The starting design is a 63-residue minibinder that lays two helices against a response regulator receiver protein from Syntrophobacteraceae.

Target sequence: MEAEIPCNVFVVDDDASIRKALKRLLRANGYHVVTFDCAEAFLHSDCVRVGACLVLDIRLPGISGLDLYDRLVSLNVFNPVIFMTAHDSPQWLAEAARACAVAYLRKPFDQQQLLDAIHLACGRRQASNGGSAPKE

Starting binder sequence: MSEEILAIMTIVMRPIYEMDRRSPMSEEELEMEYKVLGNMFGVSQEEFKRRFEAFYREMEAQQ

Predicted complex (target, then binder):
């Protein structure tokens, strides 16, 4: 089996069962995955500066997944983001849209929905990761 | 579909339009965008595509 996508995936979700399920799914599909149980743990890790796709639960203890992404943008970290939520609302959908999220997944979601979203996110990361001027 | 949801759809359509204008996306890439973003708004891939194509025409007409 060939390596398909050289892309790191960072998952932030306070549910241990979700973290275990996603880690298994994503590793089986060739991704390098690291999980975190809260936004603060991610923010204090070395992973903040690593190019990756972010999979963030919106409702987290402490700061939310939406607030986490705002903080990353303020630190000039623009990794593509996918939001997950057990509770849908027009407000959260609008906030995810304004953050330019790659996807907004409503739990429970089909595994293929997540894999499709990560595939797109990794493609966007490569396009934006080279800075403002691609080639002269 | 509510006016609020339609406005939110326009917010996500603009970056896709801008990316395609800067570096044309393949049909396969665009269809995946329609699928993923359609799920985001609870609409079919085909319906999102139809709305995006209308948005694209509006943007082109405005320059």
């Amino acid at each position: 089996m060939e390596a398909e996508i050289p892309c790191n995936v960072f998952v932030v979700d306070d549910d241990a069962s979700i973290r275990k399920a996603l880690k298994r799914l994503l590793r089986a599909n060739g991704y390098h995955v690291v999980t975190f149980d809260c936004a603060e743990a991610f923010l204090h890790s070395d992973c903040v500066r690593v190019g990756a796709c972010l999979v963030l639960d919106i409702r987290l203890p402490g700061i939310s997944g939406l607030d986490l992404y705002d903080r990353l943008v303020s630190l000039n970290v623009f990794n593509p983001v996918i939001f997950m939520t057990a509770h849908d609302s027009p407000q959260w959908l609008a906030e995810a849209a304004r953050a330019c999220a790659v996807a907004y997944l409503r739990k429970p979601f089909d595994q293929q929905q997540l894999l499709d979203a990560i595939h797109l996110a990794c493609g966007r990361r490569q396009a934006s990761n080279g800075g403002s001027a691609p080639k002269e | 579909m509510s006016e609020e949801i339609l406005a939110i759809m326009t917010i996500v359509m603009r970056p896709i339009y801008e990316m395609d204008r800067r570096s044309p996306m393949s049909e396969e890439e665009l269809e995946m965008e329609y699928k993923v973003l359609g799920n985001m708004f609870g609409v079919s891939q085909e319906e999102f595509k139809r709305r995006f194509e209308a948005f694209y025409r509006e943007m082109e007409a405005q320059q």

On the binder's first helix, Ile8, Ile11 and Val12 cover a target helix bearing Leu93, Ala94, Ala97 and Arg98. On its second, Met32, Glu33, Lys35 and Val36 meet the target helix bearing Asp116, Leu120 and Arg124, while Asn39 and Met40 reach a target strand and Phe41 touches the target's Leu93. The structures and binding effects described here, however plausible, are computed predictions and have not been measured. Each round edits the incumbent, the best design so far.

## Round 1: E33L

What happens when leucine replaces the binder's Glu33? Computed binding goes down sharply. The glutamate rests on the target's Leu120 and forms a salt bridge with its Arg124, whereas the variant cannot be placed reliably. Leucine has no charge, so losing that bridge is a likely cost.

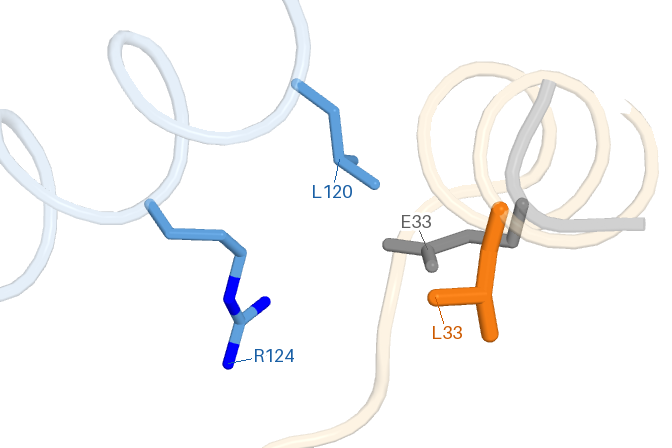
E33L beside the target's Leu120 and Arg124, with the old side chain in gray, the new one in orange and target residues in blue. In every panel, a dashed line is a polar contact in that particular model; some don't hold up in repeat predictions, and the text doesn't count them.

## Round 2: V36M

How does methionine fare in place of the binder's Val36? It sends computed binding far down. Valine nestles among the target's Ala103, Asp116, Ala117 and Leu120. The variant has no trustworthy pose, but a longer side chain may simply overfill this space.

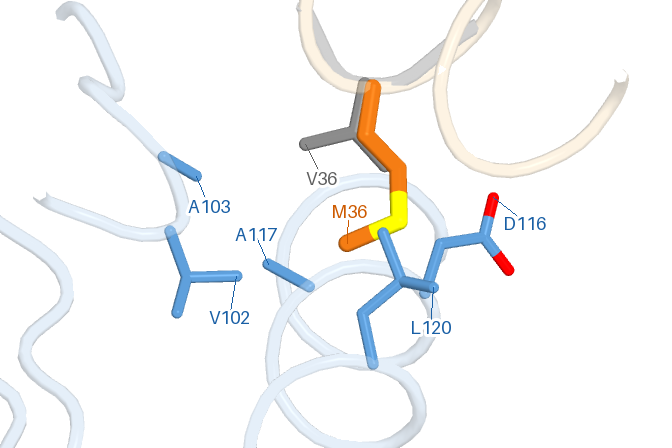
V36M laid onto the incumbent's pose, among the target's Ala103, Asp116, Ala117 and Leu120.

## Round 3: E33D

What if the binder's Glu33 is shortened to aspartate? Computed binding goes down, and the variant's placement is uncertain. Aspartate keeps the negative charge with one less methylene, which suggests that reaching the target's Arg124 and Leu120 takes length too.

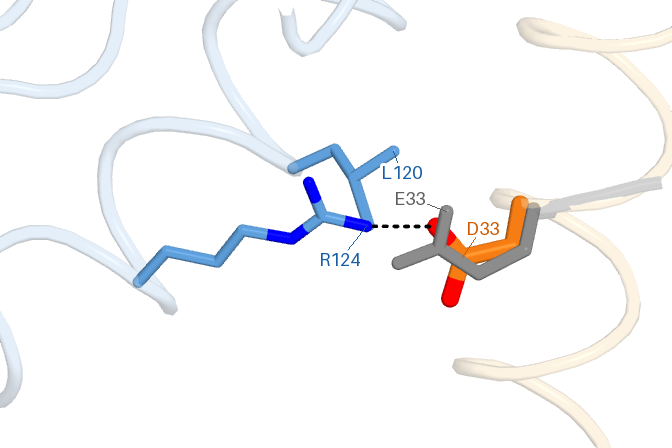
E33D with the target's Leu120 and Arg124.

## Round 4: I16Y

What does tyrosine do in place of the binder's Ile16? There is a large drop in computed binding. Isoleucine only grazes the target's Arg124, and the variant yields no dependable pose, so the contacts do not explain the result.

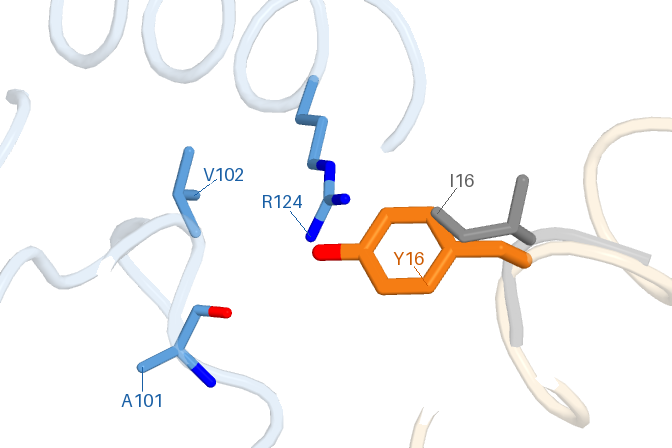
I16Y overlaid on the incumbent's pose, near the target's Ala101, Val102 and Arg124.

## Round 5: M32Y

How does the design respond when its Met32 becomes tyrosine? Computed binding falls steeply. Methionine lies against the target's Asp116 and Leu120. Where tyrosine would sit is unclear, but its rigid ring may be unable to follow a surface that a flexible chain can.

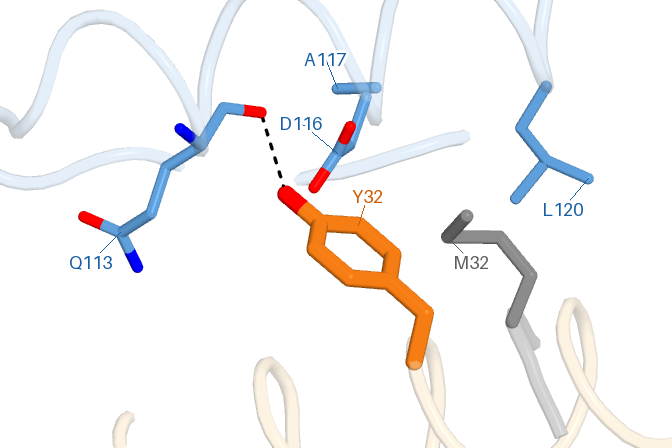
M32Y with the target's Gln113, Asp116, Ala117 and Leu120.

## Round 6: M40L

What comes of exchanging the binder's Met40 for leucine? Computed binding goes down a long way. Methionine touches the target's Leu93, Ala96, Ala97 and Tyr104, and its backbone forms a hydrogen bond with the target's Arg106. No reliable arrangement emerges for the variant. Leucine is also hydrophobic, so its shorter, branched shape is the probable difficulty.

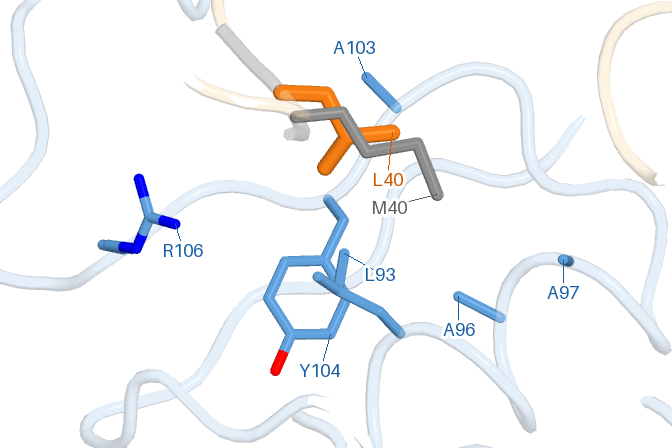
M40L among the target's Leu93, Ala96, Ala97, Tyr104 and Arg106.

## Round 7: M40K

And if the binder's Met40 becomes lysine? Computed binding drops heavily, with the pose left in doubt. Lysine is long and unbranched like methionine, but it would bring a charge into a largely nonpolar patch beside the target's Arg106, where shedding water is probably costly.

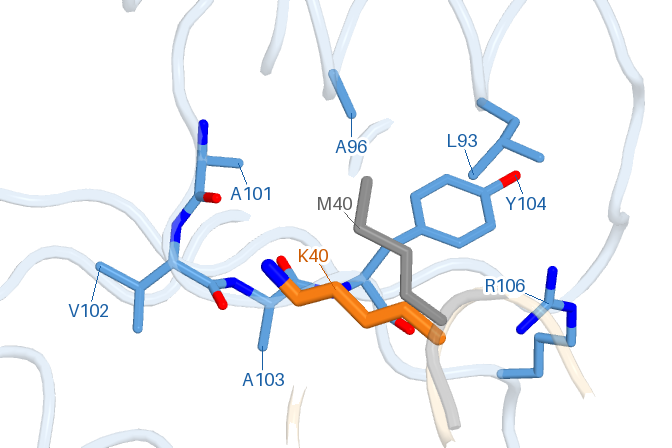
M40K laid onto the incumbent's pose, with the target's Leu93, Ala96, Tyr104 and Arg106.

## Round 8: M40I

Where does isoleucine in place of the binder's Met40 leave the design? Computed binding ends up far below the incumbent's, and no convincing pose is found. Isoleucine branches next to the backbone and may fail to span the patch from the target's Leu93 to Tyr104. Together, these edits suggest a need for both reach and nonpolar character.

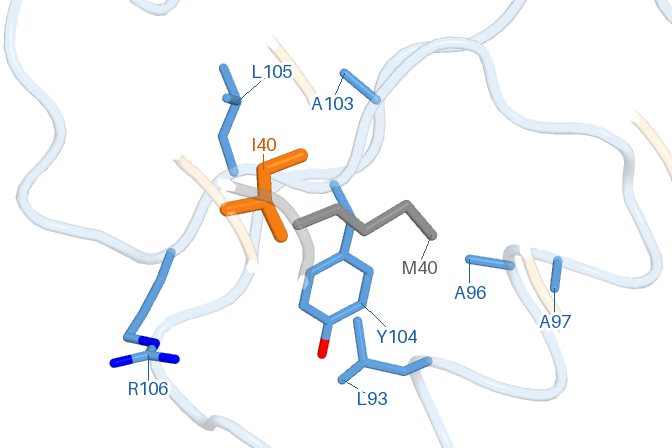
M40I with the target's Leu93, Ala96, Ala97, Tyr104 and Arg106.

## Round 9: I5T

What is the effect of turning the binder's Ile5 into threonine? Computed binding goes down sharply. Isoleucine merely brushes the target's Leu93, and the variant cannot be positioned with confidence, so contacts offer little explanation. Threonine is more polar and less inclined to form helices, which might unsettle the binder itself.

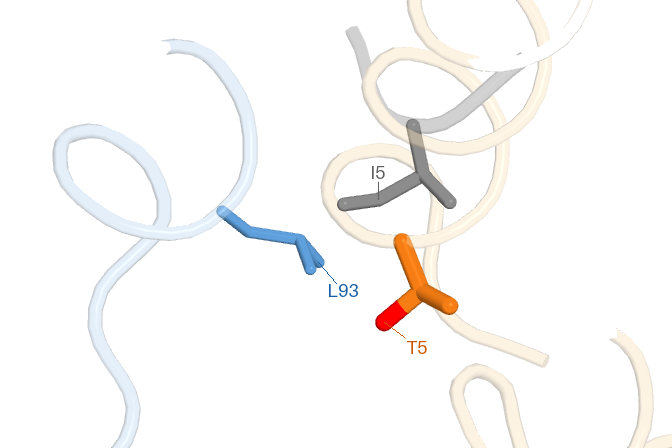
I5T next to the target's Leu93.

## Round 10: P15N

What follows when asparagine replaces the binder's Pro15? Computed binding goes up sharply, and this variant becomes the incumbent. Proline makes only glancing contact with the target's Cys100. Asparagine settles against that residue and forms a hydrogen bond with the backbone of the target's Ala97. Elsewhere, the binder's Met19 comes to rest on the target's Arg124.

An amide side chain suits a spot where a target helix gives way to a loop, since backbone groups there often lack partners. Removing proline may also relax the binder's first helix, and this edit cannot separate the two effects.

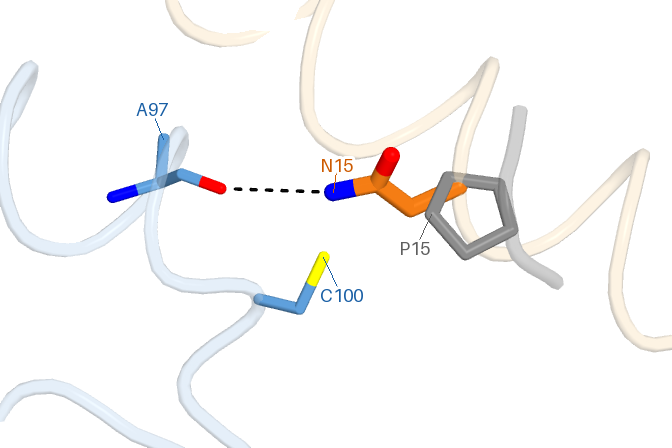
P15N with the target's Ala97 and Cys100.

## Round 11: V12K

With Asn15 carried forward, what does lysine do in place of the binder's Val12? It takes computed binding far down. Valine sits against the target's Ala97, whereas lysine forms a hydrogen bond with the backbone of the target's Ala101 and brings its positive charge near that of Arg124.

The binder's Ile5 gains contact with the target's Leu93, but its Glu4, Ile8 and Ile11 lose their respective contacts with the target's Pro90, Leu93 and Ala97. Repulsion and disturbed packing along the first helix appear to outweigh the new bond.

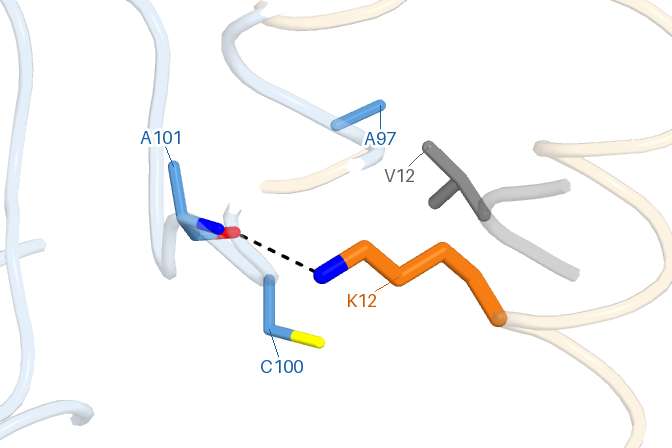
V12K with the target's Ala97, Cys100 and Ala101.

## Round 12: E33Y

How does tyrosine compare with the binder's Glu33? Computed binding goes down. Tyrosine keeps the contact with the target's Leu120, but the salt bridge to Arg124 is gone. Taken with leucine and aspartate, this points to a preference for a negative charge on a sufficiently long side chain.

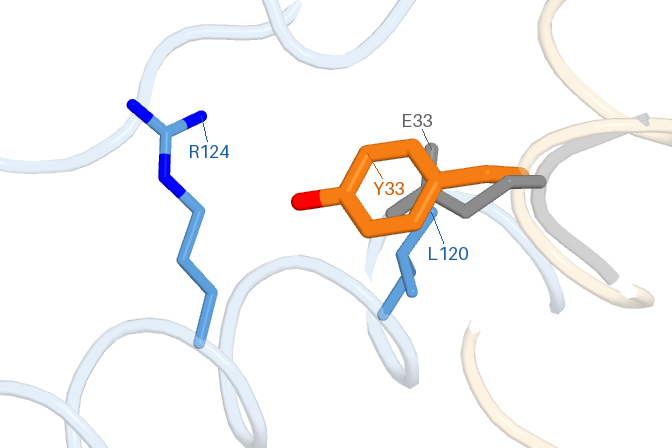
E33Y beside the target's Leu120 and Arg124.

## Round 13: V36H

What if histidine takes over from the binder's Val36? The fall in computed binding is large, and no credible pose results. A polar ring is plausibly a poor match for the close quarters that valine occupies by the target's Ala103, Ala117 and Leu120.

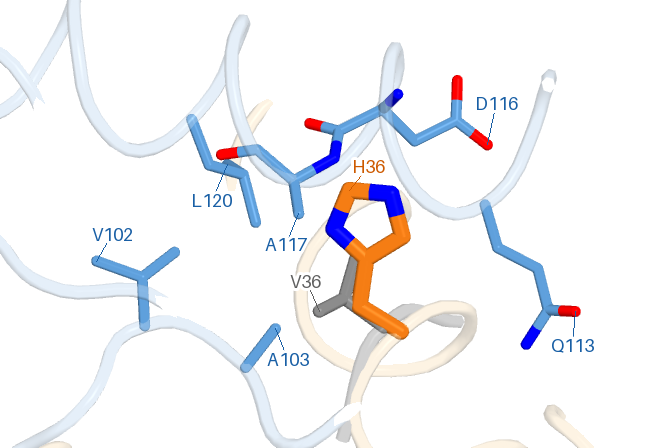
V36H superimposed on the incumbent's pose, with the target's Ala103, Asp116, Ala117 and Leu120.

## Round 14: V36E

And what about glutamate for the binder's Val36? Computed binding goes down steeply, leaving the binder's position unresolved. In valine's place, glutamate would put a negative charge in a mostly nonpolar site next to the target's Asp116, so both burial and repulsion could count against it.

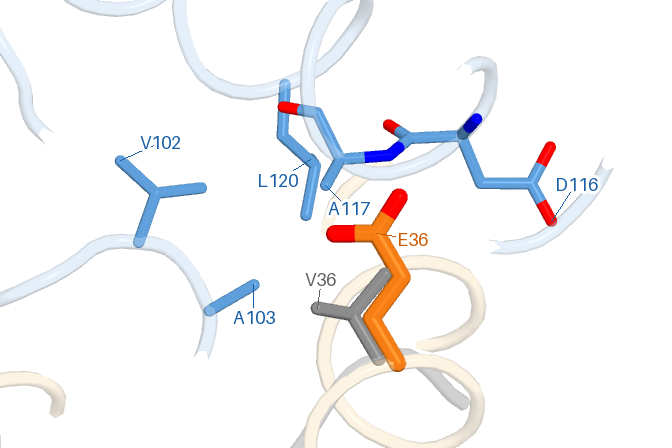
V36E laid onto the incumbent's pose, near the target's Ala103, Asp116, Ala117 and Leu120.

## Round 15: L37K

What happens when the binder's Leu37 becomes lysine? Computed binding goes up, and the edit joins P15N in the incumbent. Leucine scarcely reaches the target's Val102, while lysine forms a hydrogen bond with that residue's backbone. Its charge also lies near the target's Arg124, but the bond seems to be worth the repulsion. Unlike V12K, this edit costs no contacts elsewhere, which may explain why the two lysines fare differently.

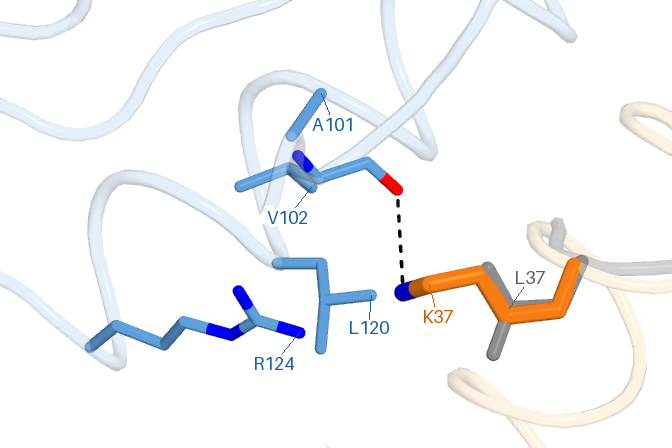
L37K with the target's Ala101, Val102, Leu120 and Arg124.

## Round 16: V36I

How does isoleucine fare in place of the binder's Val36? Computed binding holds about level, so the incumbent keeps valine. Both side chains touch the target's Ala103, Asp116, Ala117 and Leu120. Both are also nonpolar and branch next to the backbone, a combination that methionine, histidine and glutamate lack and that this site appears to prefer.

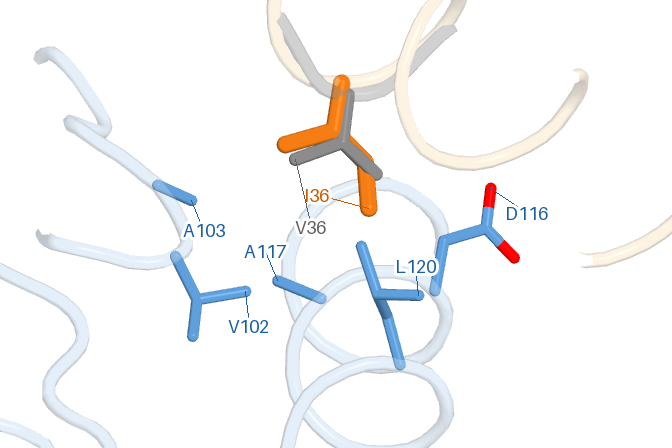
V36I among the target's Ala103, Asp116, Ala117 and Leu120.

## The resulting design

The best design overall carries P15N and L37K. Its computed binding is far above that of the starting design, and its interface is predicted with confidence.

Final binder sequence: MSEEILAIMTIVMRNIYEMDRRSPMSEEELEMEYKVKGNMFGVSQEEFKRRFEAFYREMEAQQ

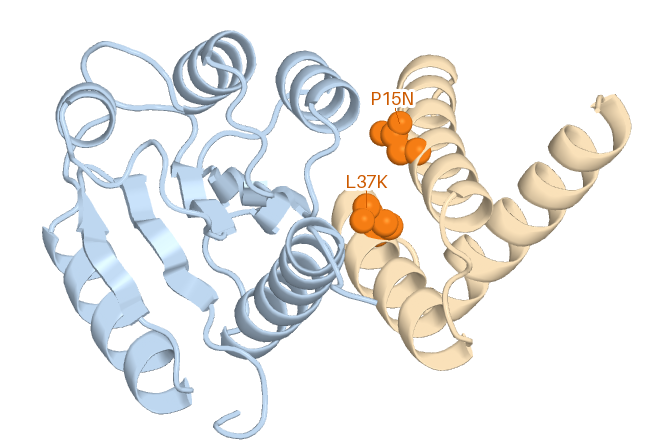
The whole final complex, with the target in pale blue, the binder in pale orange and the side chains changed by P15N and L37K as orange spheres.

What, then, does this target want from a binder? The predictions favor a closely fitted nonpolar center: valine or isoleucine at binder position 36, and flexible methionines at 32 and 40. On the first helix, they favor keeping Ile8, Ile11 and Val12 over the target surface around Leu93 and Ala97, though only Val12 of these is tested by an edit. Around that center they favor polar side chains that reach specific partners: Glu33 for the target's Arg124, Asn15 for the backbone of its Ala97, and Lys37 for the backbone of its Val102.

The predictions disfavor long or polar side chains at binder position 36, branching or charge at 40, tyrosine at 32, lysine at 12, proline at 15, and a shorter or uncharged residue at 33. They also favor leaving the binder's Ile5 and Ile16 in place, even though both touch the target only lightly.